Client: What chemical problem does this site pose?

Consultant: The target, an exonuclease domain-containing protein from Hyphomicrobiales, offers exposed strands and loops where greasy side chains lie among arginines. A binder has to cover the nonpolar patches while satisfying the charges and backbone groups around them. Every structure and binding outcome here is computed rather than measured.

Client: The target sequence is: MNLADIDRAERLVVIDFEGTGNRPKVRIEMIRSPRSVRLPGVIIEIGAIELLRTGDGWRKGESFYSKVNPEGPVSHVARGIHGITAGELRKAPRFADLHERFFAFLGERDPIVAHAIDNERELLSHELARMRLGQWGEKPLPGRWLCTQTLFAELFPRAPKSLDAVCDKLSLDRSHRQAAHGALLDADLTADALLAMRDIVSAGFEPEEAVRWRYARR

The starting binder, a 66-residue minibinder, is: SDEELEERVLKRVLRLANDNPIDYDDDTDPAEVKAVLSAIAKEVKKAFGITNLKLFLLDDDGNVVR

Here is the predicted structure of the unmutated complex.
């Protein structure tokens, strides 16, 4: 899905997940051969915000936020990288307890936007597999994903592509990002980045490496 | 075949780990992670009737954590 595809939509859902972080690497020794893998991670925080079409523009609508009990160790989170304590996560709903509300918020067909969508798809796939609502390794919600990192890379091929770097390049305000609701703030910034990139393309601006985008506007 | 068995064993290890998530950082006691890995190995060995399954925790350099 690309930037032009959202022009056919009436609603977009921008999401960000925070996961369990530094996943252990394990060597598996079996009958014939060893293998090394990283163990799966799971979701500890969900942020989402809807974008609603208003004529030829978009506005922010409702949001969704939850901490998620990973039902396991959370010491990486307890060090405050995301500002969430282990105690808060133990009191939070499990993904199984909130998933119906979250999927209702996503809707049936609306495009889903995230920054570097492989992270969100992997974490969601793991949660669905834990619930036996999908096969382990199956990519969820096929055909609905729009990646702001990919869009940014097309406009600015030589620029750094982290959300922070994108916000800097697009001159987006990040002054609130240190709040306790990091996933929601990151989803909000991702929405701002999407709309800023849409405005650049629509205005026909000449960003550093986006000459070809002028032709796509037409 | 032995390749098919090993793939089924791998898939089962990953599914059990997915059901019992592990987060490891510099502050996590490796013994806690090793205990979970030992439990996974025990369950998989029982499920497949095998004896030669071992799970080792690795550090960032790929060395076994003792």
């Amino acid at each position: 899905m690309n930037l032009a595809d959202i022009d056919r939509a009436e609603r977009l859902v921008v999401i960000d997940f925070e996961g369990t972080g530094n996943r252990p690497k394990v060597r598996i020794e079996m009958i014939r051969s060893p293998r090394s893998v990283r163990l799966p991670g799971v979701i500890i925080e969900i942020g989402a915000i809807e974008l609603l079409r208003t004529g030829d523009g978009w506005r922010k609508g409702e949001s969704f936020y939850s901490k998620v009990n990973p039902e396991g160790p959370v010491s990486h989170v307890a060090r405050g990288i995301h500002g969430i304590t282990a105690g808060e996560l133990r009191k939070a709903p499990r993904f199984a307890d909130l998933h119906e509300r979250f999927f209702a918020f996503l809707g049936e067909r609306d495009p889903i936007v995230a920054h570097a969508i492989d992270n969100e798809r992997e974490l969601l796939s793991h949660e669905l597999a834990r619930m036996r609502l999908g096969q382990w390794g199956e990519k969820p919600l096929p055909g609905r994903w729009l990646c702001t990192q990919t869009l940014f890379a097309e406009l600015f091929p030589r620029a750094p592509k982290s959300l922070d770097a994108v916000c800097d390049k697009l001159s987006l305000d990040r002054s609130h990002r240190q709040a306790a609701h990091g996933a929601l703030l990151d989803a909000d910034l991702t929405a701002d980045a999407l709309l800023a990139m849409r405005d650049i393309v629509s205005a026909g601006f000449e960003p550093e490496e986006a000459v070809r985008w002028r032709y796509a506007r037409r | 075949s032995d390749e098919e068995l090993e793939e089924r064993v791998l898939k089962r290890v990953l599914r059990l780990a997915n059901d019992n998530p592990i987060d490891y950082d510099d502050d996590t006691d490796p013994a806690e992670v090793k205990a979970v890995l030992s439990a996974i190995a025990k369950e998989v060995k029982k499920a497949f009737g095998i004896t030669n399954l071992k799970l080792f925790l690795l550090d960032d350099d790929g060395n076994v954590v003792r």

Does the binder gain or lose affinity with proline 21 to histidine plus tyrosine 24 to tryptophan?

Consultant: It gains predicted affinity, and this design becomes the running best. The binder's Tyr24 lay against target Pro24 and made a backbone hydrogen bond with target Asn22. Trp24 gives up that bond but covers both Pro24 and Leu39 of the target. Binder Pro21 touched target Val42, whereas His21 has no lasting partner. The larger ring plausibly buries more nonpolar surface, though neither mutation can be credited alone.

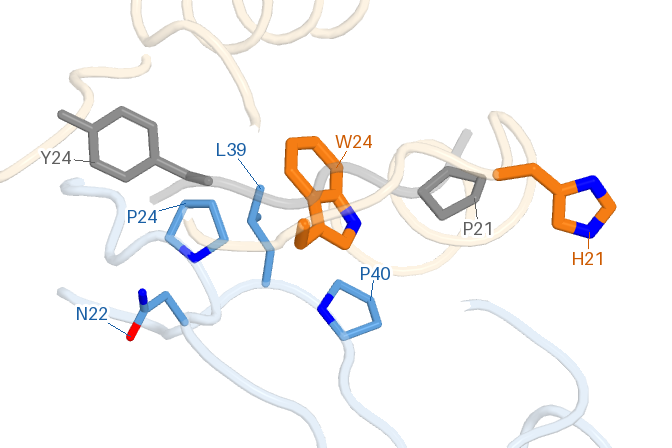
Tyrosine 24 to tryptophan and proline 21 to histidine near target Asn22, Pro24, Leu39 and Pro40, with the old binder overlaid on the new pose, old side chains gray, new ones orange and target residues blue. Here and below, any dashes link polar atoms that lie close in one sampled model; the description keeps to bonds found in a majority of the models.

Client: How would binding shift with leucine 14 to isoleucine?

Consultant: It would likely weaken sharply. Leu14, on the binder's first helix, nestles against target Pro40 and Trp136. With isoleucine, no reliable bound arrangement emerges, so I can only infer that branching next to the backbone suits this spot poorly.

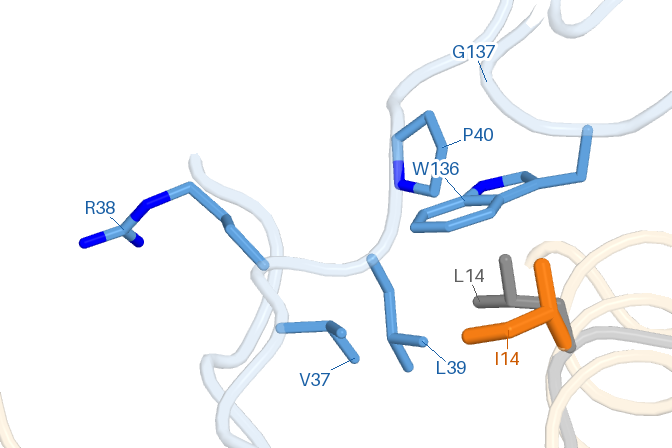
Leucine 14 to isoleucine, with target Val37, Pro40 and Trp136.

Client: Does aspartate 25 to valine make a better or a worse binder?

Consultant: A worse one, as modelled. The binder's loop residue Asp25 only grazes target Asn22 and Ser75. Valine reaches target Pro73, but binder Ala17 leaves target Pro40 and binder Val33 leaves target Pro24. The new contact may come at the cost of the fit elsewhere.

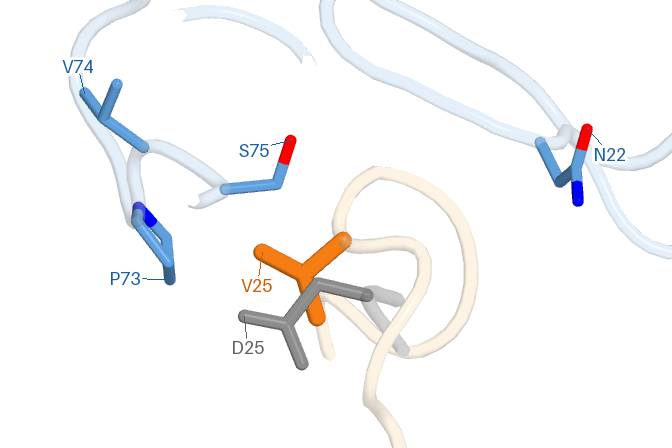
Aspartate 25 to valine, with target Asn22, Pro73, Val74 and Ser75.

Client: True or false: aspartate 26 to glutamate would outperform the running best.

Consultant: False, it is predicted to underperform badly. Binder Asp26 brushes target Asn22, while the longer glutamate finds no stable contact. Binder Asp25 gains a salt bridge to target Arg79, but the first helix loses contacts with target Val37 and Pro40. Keeping the charge is apparently not enough in this loop.

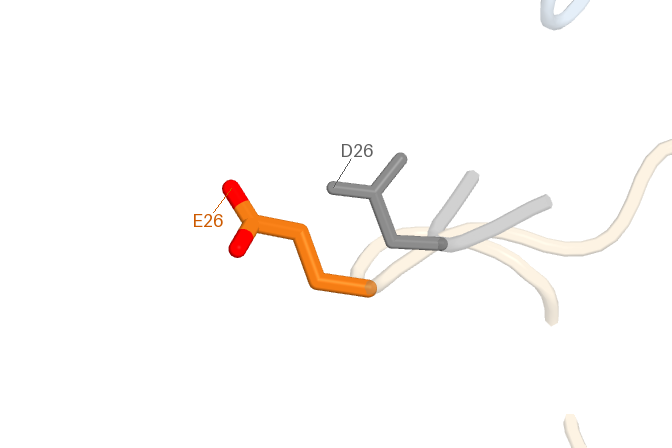
Aspartate 26 to glutamate, with the old binder overlaid on the new pose and no target residue near enough to draw.

Client: Does aspartate 25 to threonine make the binder stick better?

Consultant: Yes, it improves predicted binding and joins the running best. Thr25 only skims target Gly21 and Asn22, but the neighbouring binder Asp26 now settles against that asparagine. Valine has a similar shape and also removes the charge, yet fared worse, so threonine's hydroxyl may matter in this polar setting.

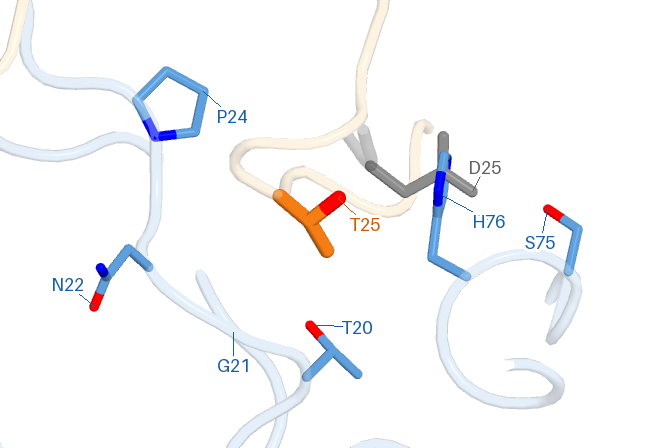
Aspartate 25 to threonine, with target Thr20, Gly21, Asn22 and Ser75.

Client: What happens to binding with lysine 54 to arginine?

Consultant: It likely stays put, so the running best keeps lysine. Either residue pairs the binder's strand with target Glu29 through backbone hydrogen bonding, and exchanging one long, positive side chain for another leaves that intact.

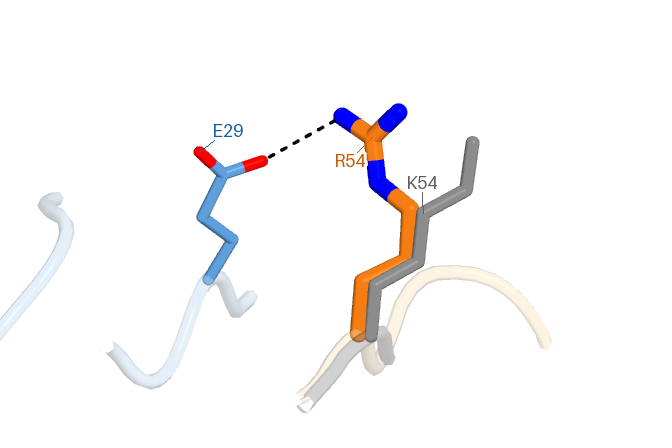
Lysine 54 to arginine, beside target Glu29.

Client: Is affinity gained or lost with tryptophan 24 to leucine plus threonine 25 to methionine?

Consultant: Predicted affinity is lost. Binder Trp24 covered target Pro24 and Leu39, whereas leucine moves to target Thr20, Gly72 and Pro73. Met25 scarcely reaches target Asn22, and binder Asp26 loses its hydrogen bond and packing there. The loop seems to be reseated less favorably, through either mutation or both.

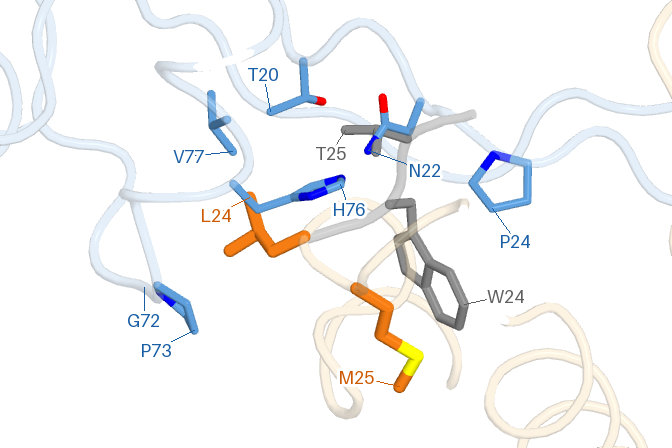
Tryptophan 24 to leucine and threonine 25 to methionine, with target Thr20, Asn22, Pro24, Gly72 and Pro73.

Client: How would binding respond to arginine 15 to histidine plus leucine 53 to asparagine?

Consultant: It would probably weaken greatly. Binder Arg15 lay against target Trp136, and binder Leu53 sat at the fringe of target Ile28, Glu29 and Met30. The new design cannot be placed on the target with confidence. Shortening the arginine or making the leucine polar could each be responsible.

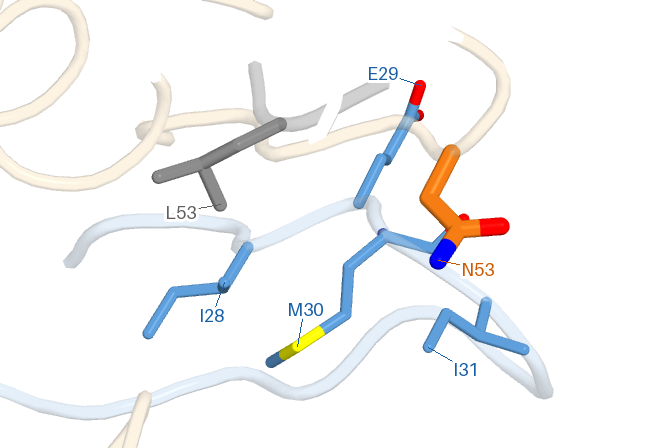
Leucine 53 to asparagine, overlaid on the earlier design's pose, with target Ile28, Glu29, Met30 and Ile31.

Client: Is the binder better or worse with leucine 55 to tyrosine?

Consultant: Much worse, by prediction. Leu55, on the binder's strand, fits against target Ile28. Tyrosine makes only glancing contact with target Val26, Arg27 and Ile28. A long, flat ring with a polar tip probably cannot fill this aliphatic patch as leucine does.

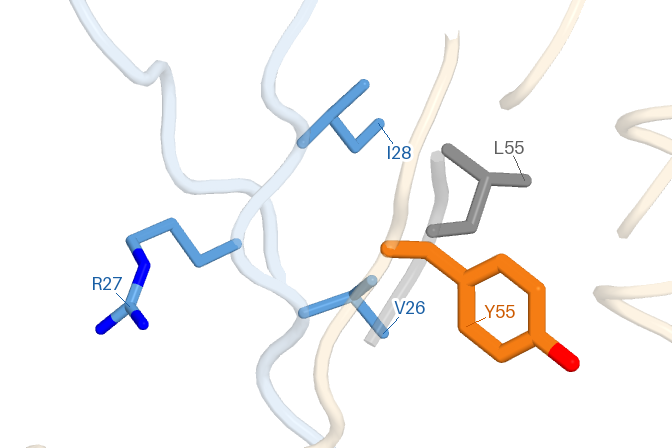
Leucine 55 to tyrosine, with target Val26, Arg27 and Ile28.

Client: True or false: arginine 15 to tryptophan plus asparagine 18 to phenylalanine would beat the running best.

Consultant: False, it is expected to fall far short. Binder Arg15 and Asn18 both touched target Trp136, and Asn18 also met target Pro40 and hydrogen-bonded to target Arg130. Now Trp15 lies on target Ala129 and Arg130, and Phe18 on target His126 and Arg130. The added bulk seems a poor trade for the old contacts, though the two effects cannot be separated.

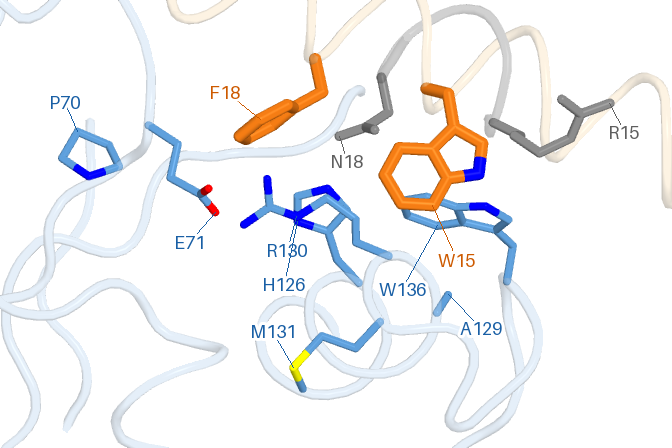
Arginine 15 to tryptophan and asparagine 18 to phenylalanine, with target His126, Ala129, Arg130 and Trp136.

Client: Do lysine 54 to arginine and leucine 58 to arginine together help it stick?

Consultant: No, they make predicted binding worse. Binder Arg54 adds a salt bridge to target Glu29. Binder Arg58 keeps its backbone pairing with target Lys25 and gains a hydrogen bond to target Ser36, but loses leucine's contact with target Val26. Since Arg54 alone was neutral, position 58 is the likelier cause: it sheds nonpolar packing and brings positive charge beside target Lys25 and Arg27.

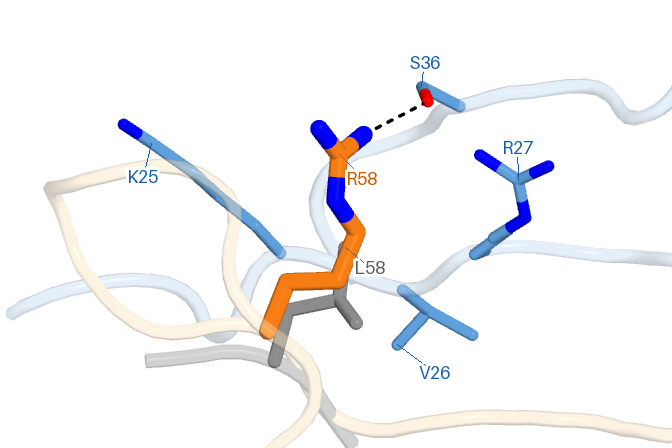
Leucine 58 to arginine, with target Lys25, Val26, Arg27 and Ser36.

Client: What happens to binding with leucine 10 to valine?

Consultant: It likely goes up, and this design becomes the running best. Binder Leu10 rested on target Val37. The smaller valine touches target Arg35 instead, while binder Leu14 takes over Val37 and the backbone of binder Trp24 gains a hydrogen bond to target Thr20. Trimming the side chain may let the helix seat more snugly.

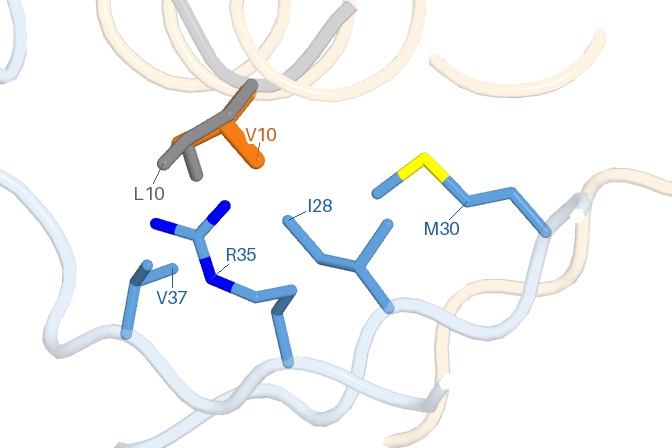
Leucine 10 to valine, with target Ile28, Met30, Arg35 and Val37.

Client: With Val10 in place, does leucine 14 to isoleucine gain or lose affinity?

Consultant: It loses a great deal of predicted affinity. Isoleucine touches the same target residues as leucine, Val37, Pro40 and Trp136. However, binder Ala17 and Asn18 come off Pro40, and Asn18 swaps its hydrogen bond from target Arg130 to His126. Both isoleucine designs suggest that shape matters here as well as greasiness.

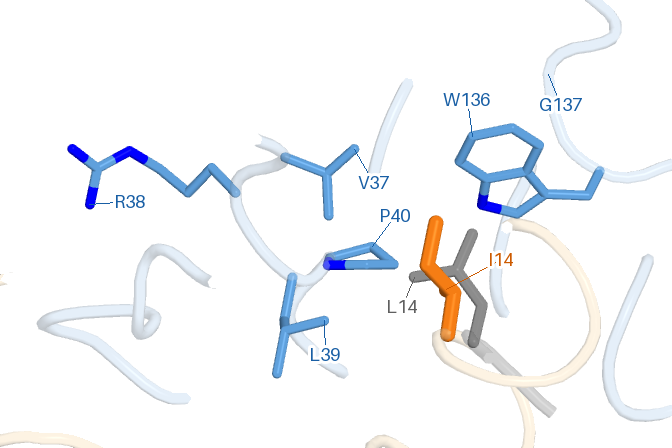
Leucine 14 to isoleucine, with target Val37, Arg38, Pro40 and Trp136.

Client: How would binding shift with leucine 57 to isoleucine?

Consultant: It would likely weaken markedly. Binder Leu57 is just within reach of target Pro24 and Lys25. Isoleucine presses on that proline, but the whole binder shifts, losing hydrogen bonds to target Arg130 and Thr20. The closer local contact may pull the rest out of alignment.

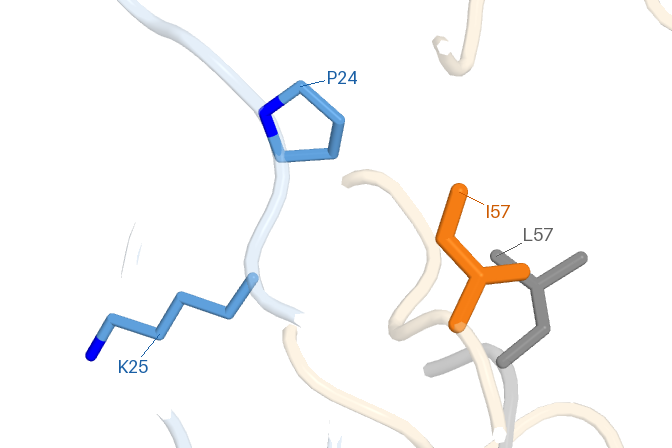
Leucine 57 to isoleucine, with the old binder overlaid on the new pose, beside target Pro24 and Lys25.

Client: Does valine 33 to alanine give a better or a worse binder?

Consultant: A far worse one, as computed. Val33, on the binder's second helix, leans on target Pro24, and alanine makes no consistent contact. Binder Leu14 and Ala17 also lose target Pro40, which suggests that valine's bulk helps support the wider interface.

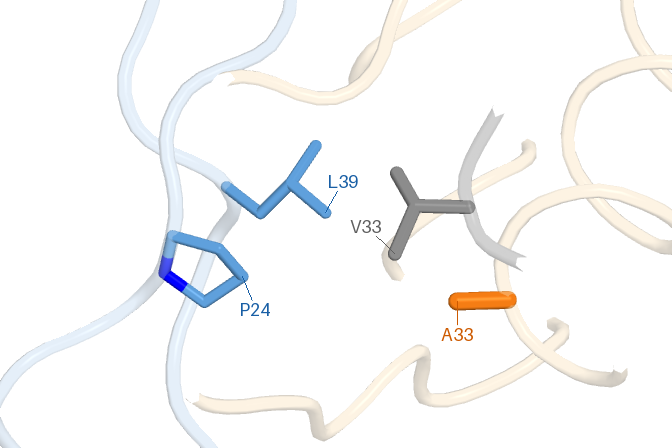
Valine 33 to alanine, with target Pro24 and Leu39.

Client: True or false: asparagine 52 to glutamine would outperform the running best.

Consultant: False, the two are predicted to roughly tie, so asparagine stays. Both amides sit in a binder loop at the edge of target Glu29 and Met30, where an extra methylene appears to matter little.

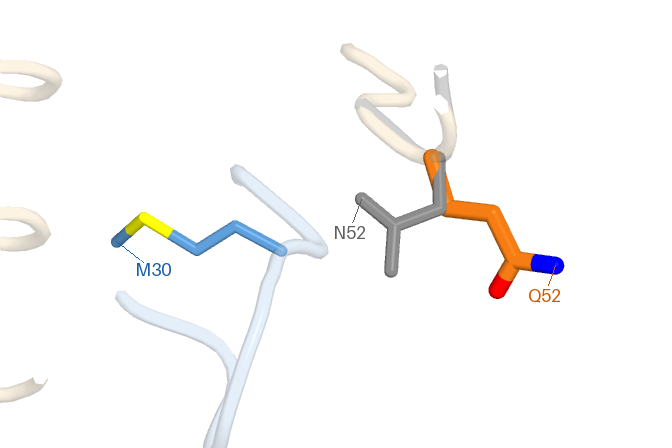
Asparagine 52 to glutamine, beside target Met30.

Client: Does lysine 54 to histidine make it stick better?

Consultant: No, it makes predicted binding much worse. The backbone pairing with target Glu29 survives, although binder Trp24 and Thr25 lose target Thr20. The local contacts don't explain so large a drop. Since arginine was tolerated, a long, positive side chain may be preferred beside that glutamate.

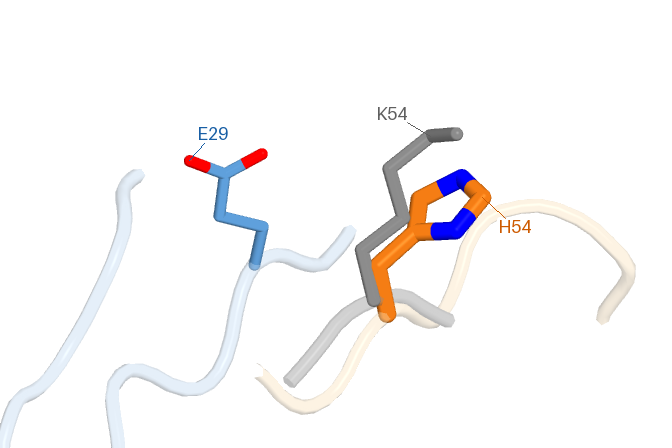
Lysine 54 to histidine, beside target Glu29.

Client: What happens to binding with valine 9 to aspartate?

Consultant: It likely goes down steeply. Binder Val9 sits against target Met30, and with aspartate no dependable complex is predicted. Burying a carboxylate against methionine would plausibly cost its hydration with nothing in return.

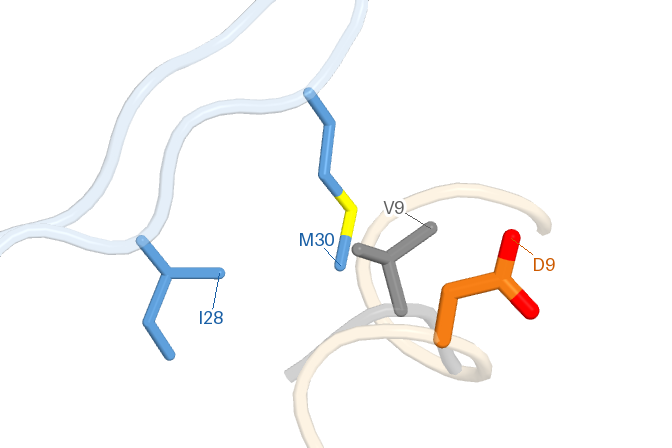
Valine 9 to aspartate, with target Ile28 and Met30.

Client: Which design is best overall?

Consultant: The one carrying leucine 10 to valine, proline 21 to histidine, tyrosine 24 to tryptophan and aspartate 25 to threonine. It is predicted to bind far better than the starting binder, with a confidently modelled interface.

Its sequence is: SDEELEERVVKRVLRLANDNHIDWTDDTDPAEVKAVLSAIAKEVKKAFGITNLKLFLLDDDGNVVR

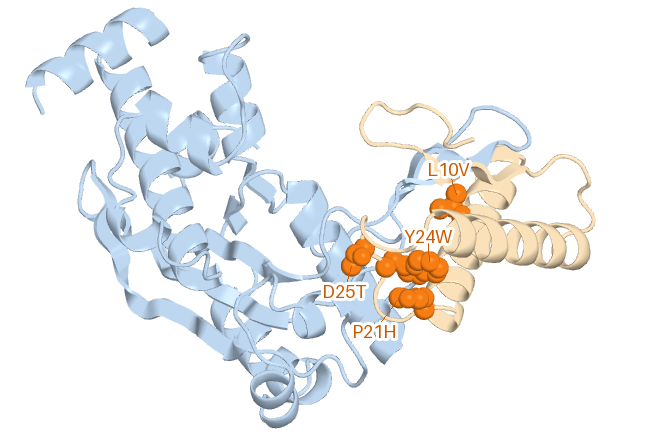
The whole final complex, with the target pale blue, the binder pale orange and side chains that differ from the start as orange spheres.

Client: So what does this target want from a binder?

Consultant: The predictions favor closely fitted nonpolar side chains along the binder's first helix: Val9 on target Met30, a compact Val10, and Leu14 against target Val37, Pro40 and Trp136. Binder Arg15 and Asn18 complete that patch, with Asn18 hydrogen-bonding to target Arg130.

In the binder's loop, they favor a broad ring at 24 over target Leu39 and Pro40, threonine at 25, and the short Asp26 by target Asn22, with Val33 nearby on target Pro24. The binder's strand pairs with the backbone of target Lys25, Arg27 and Glu29, and does best with lysine or arginine at 54 and leucines at 55, 57 and 58.

They disfavor charge at binder positions 9 and 58, isoleucine at 14 or 57, tyrosine at 55, histidine at 54, a smaller residue at 33, and paired aromatics at 15 and 18. Many weaker designs gain a contact somewhere while binder Ala17 slips off target Pro40, so a new contact is best judged by what it displaces.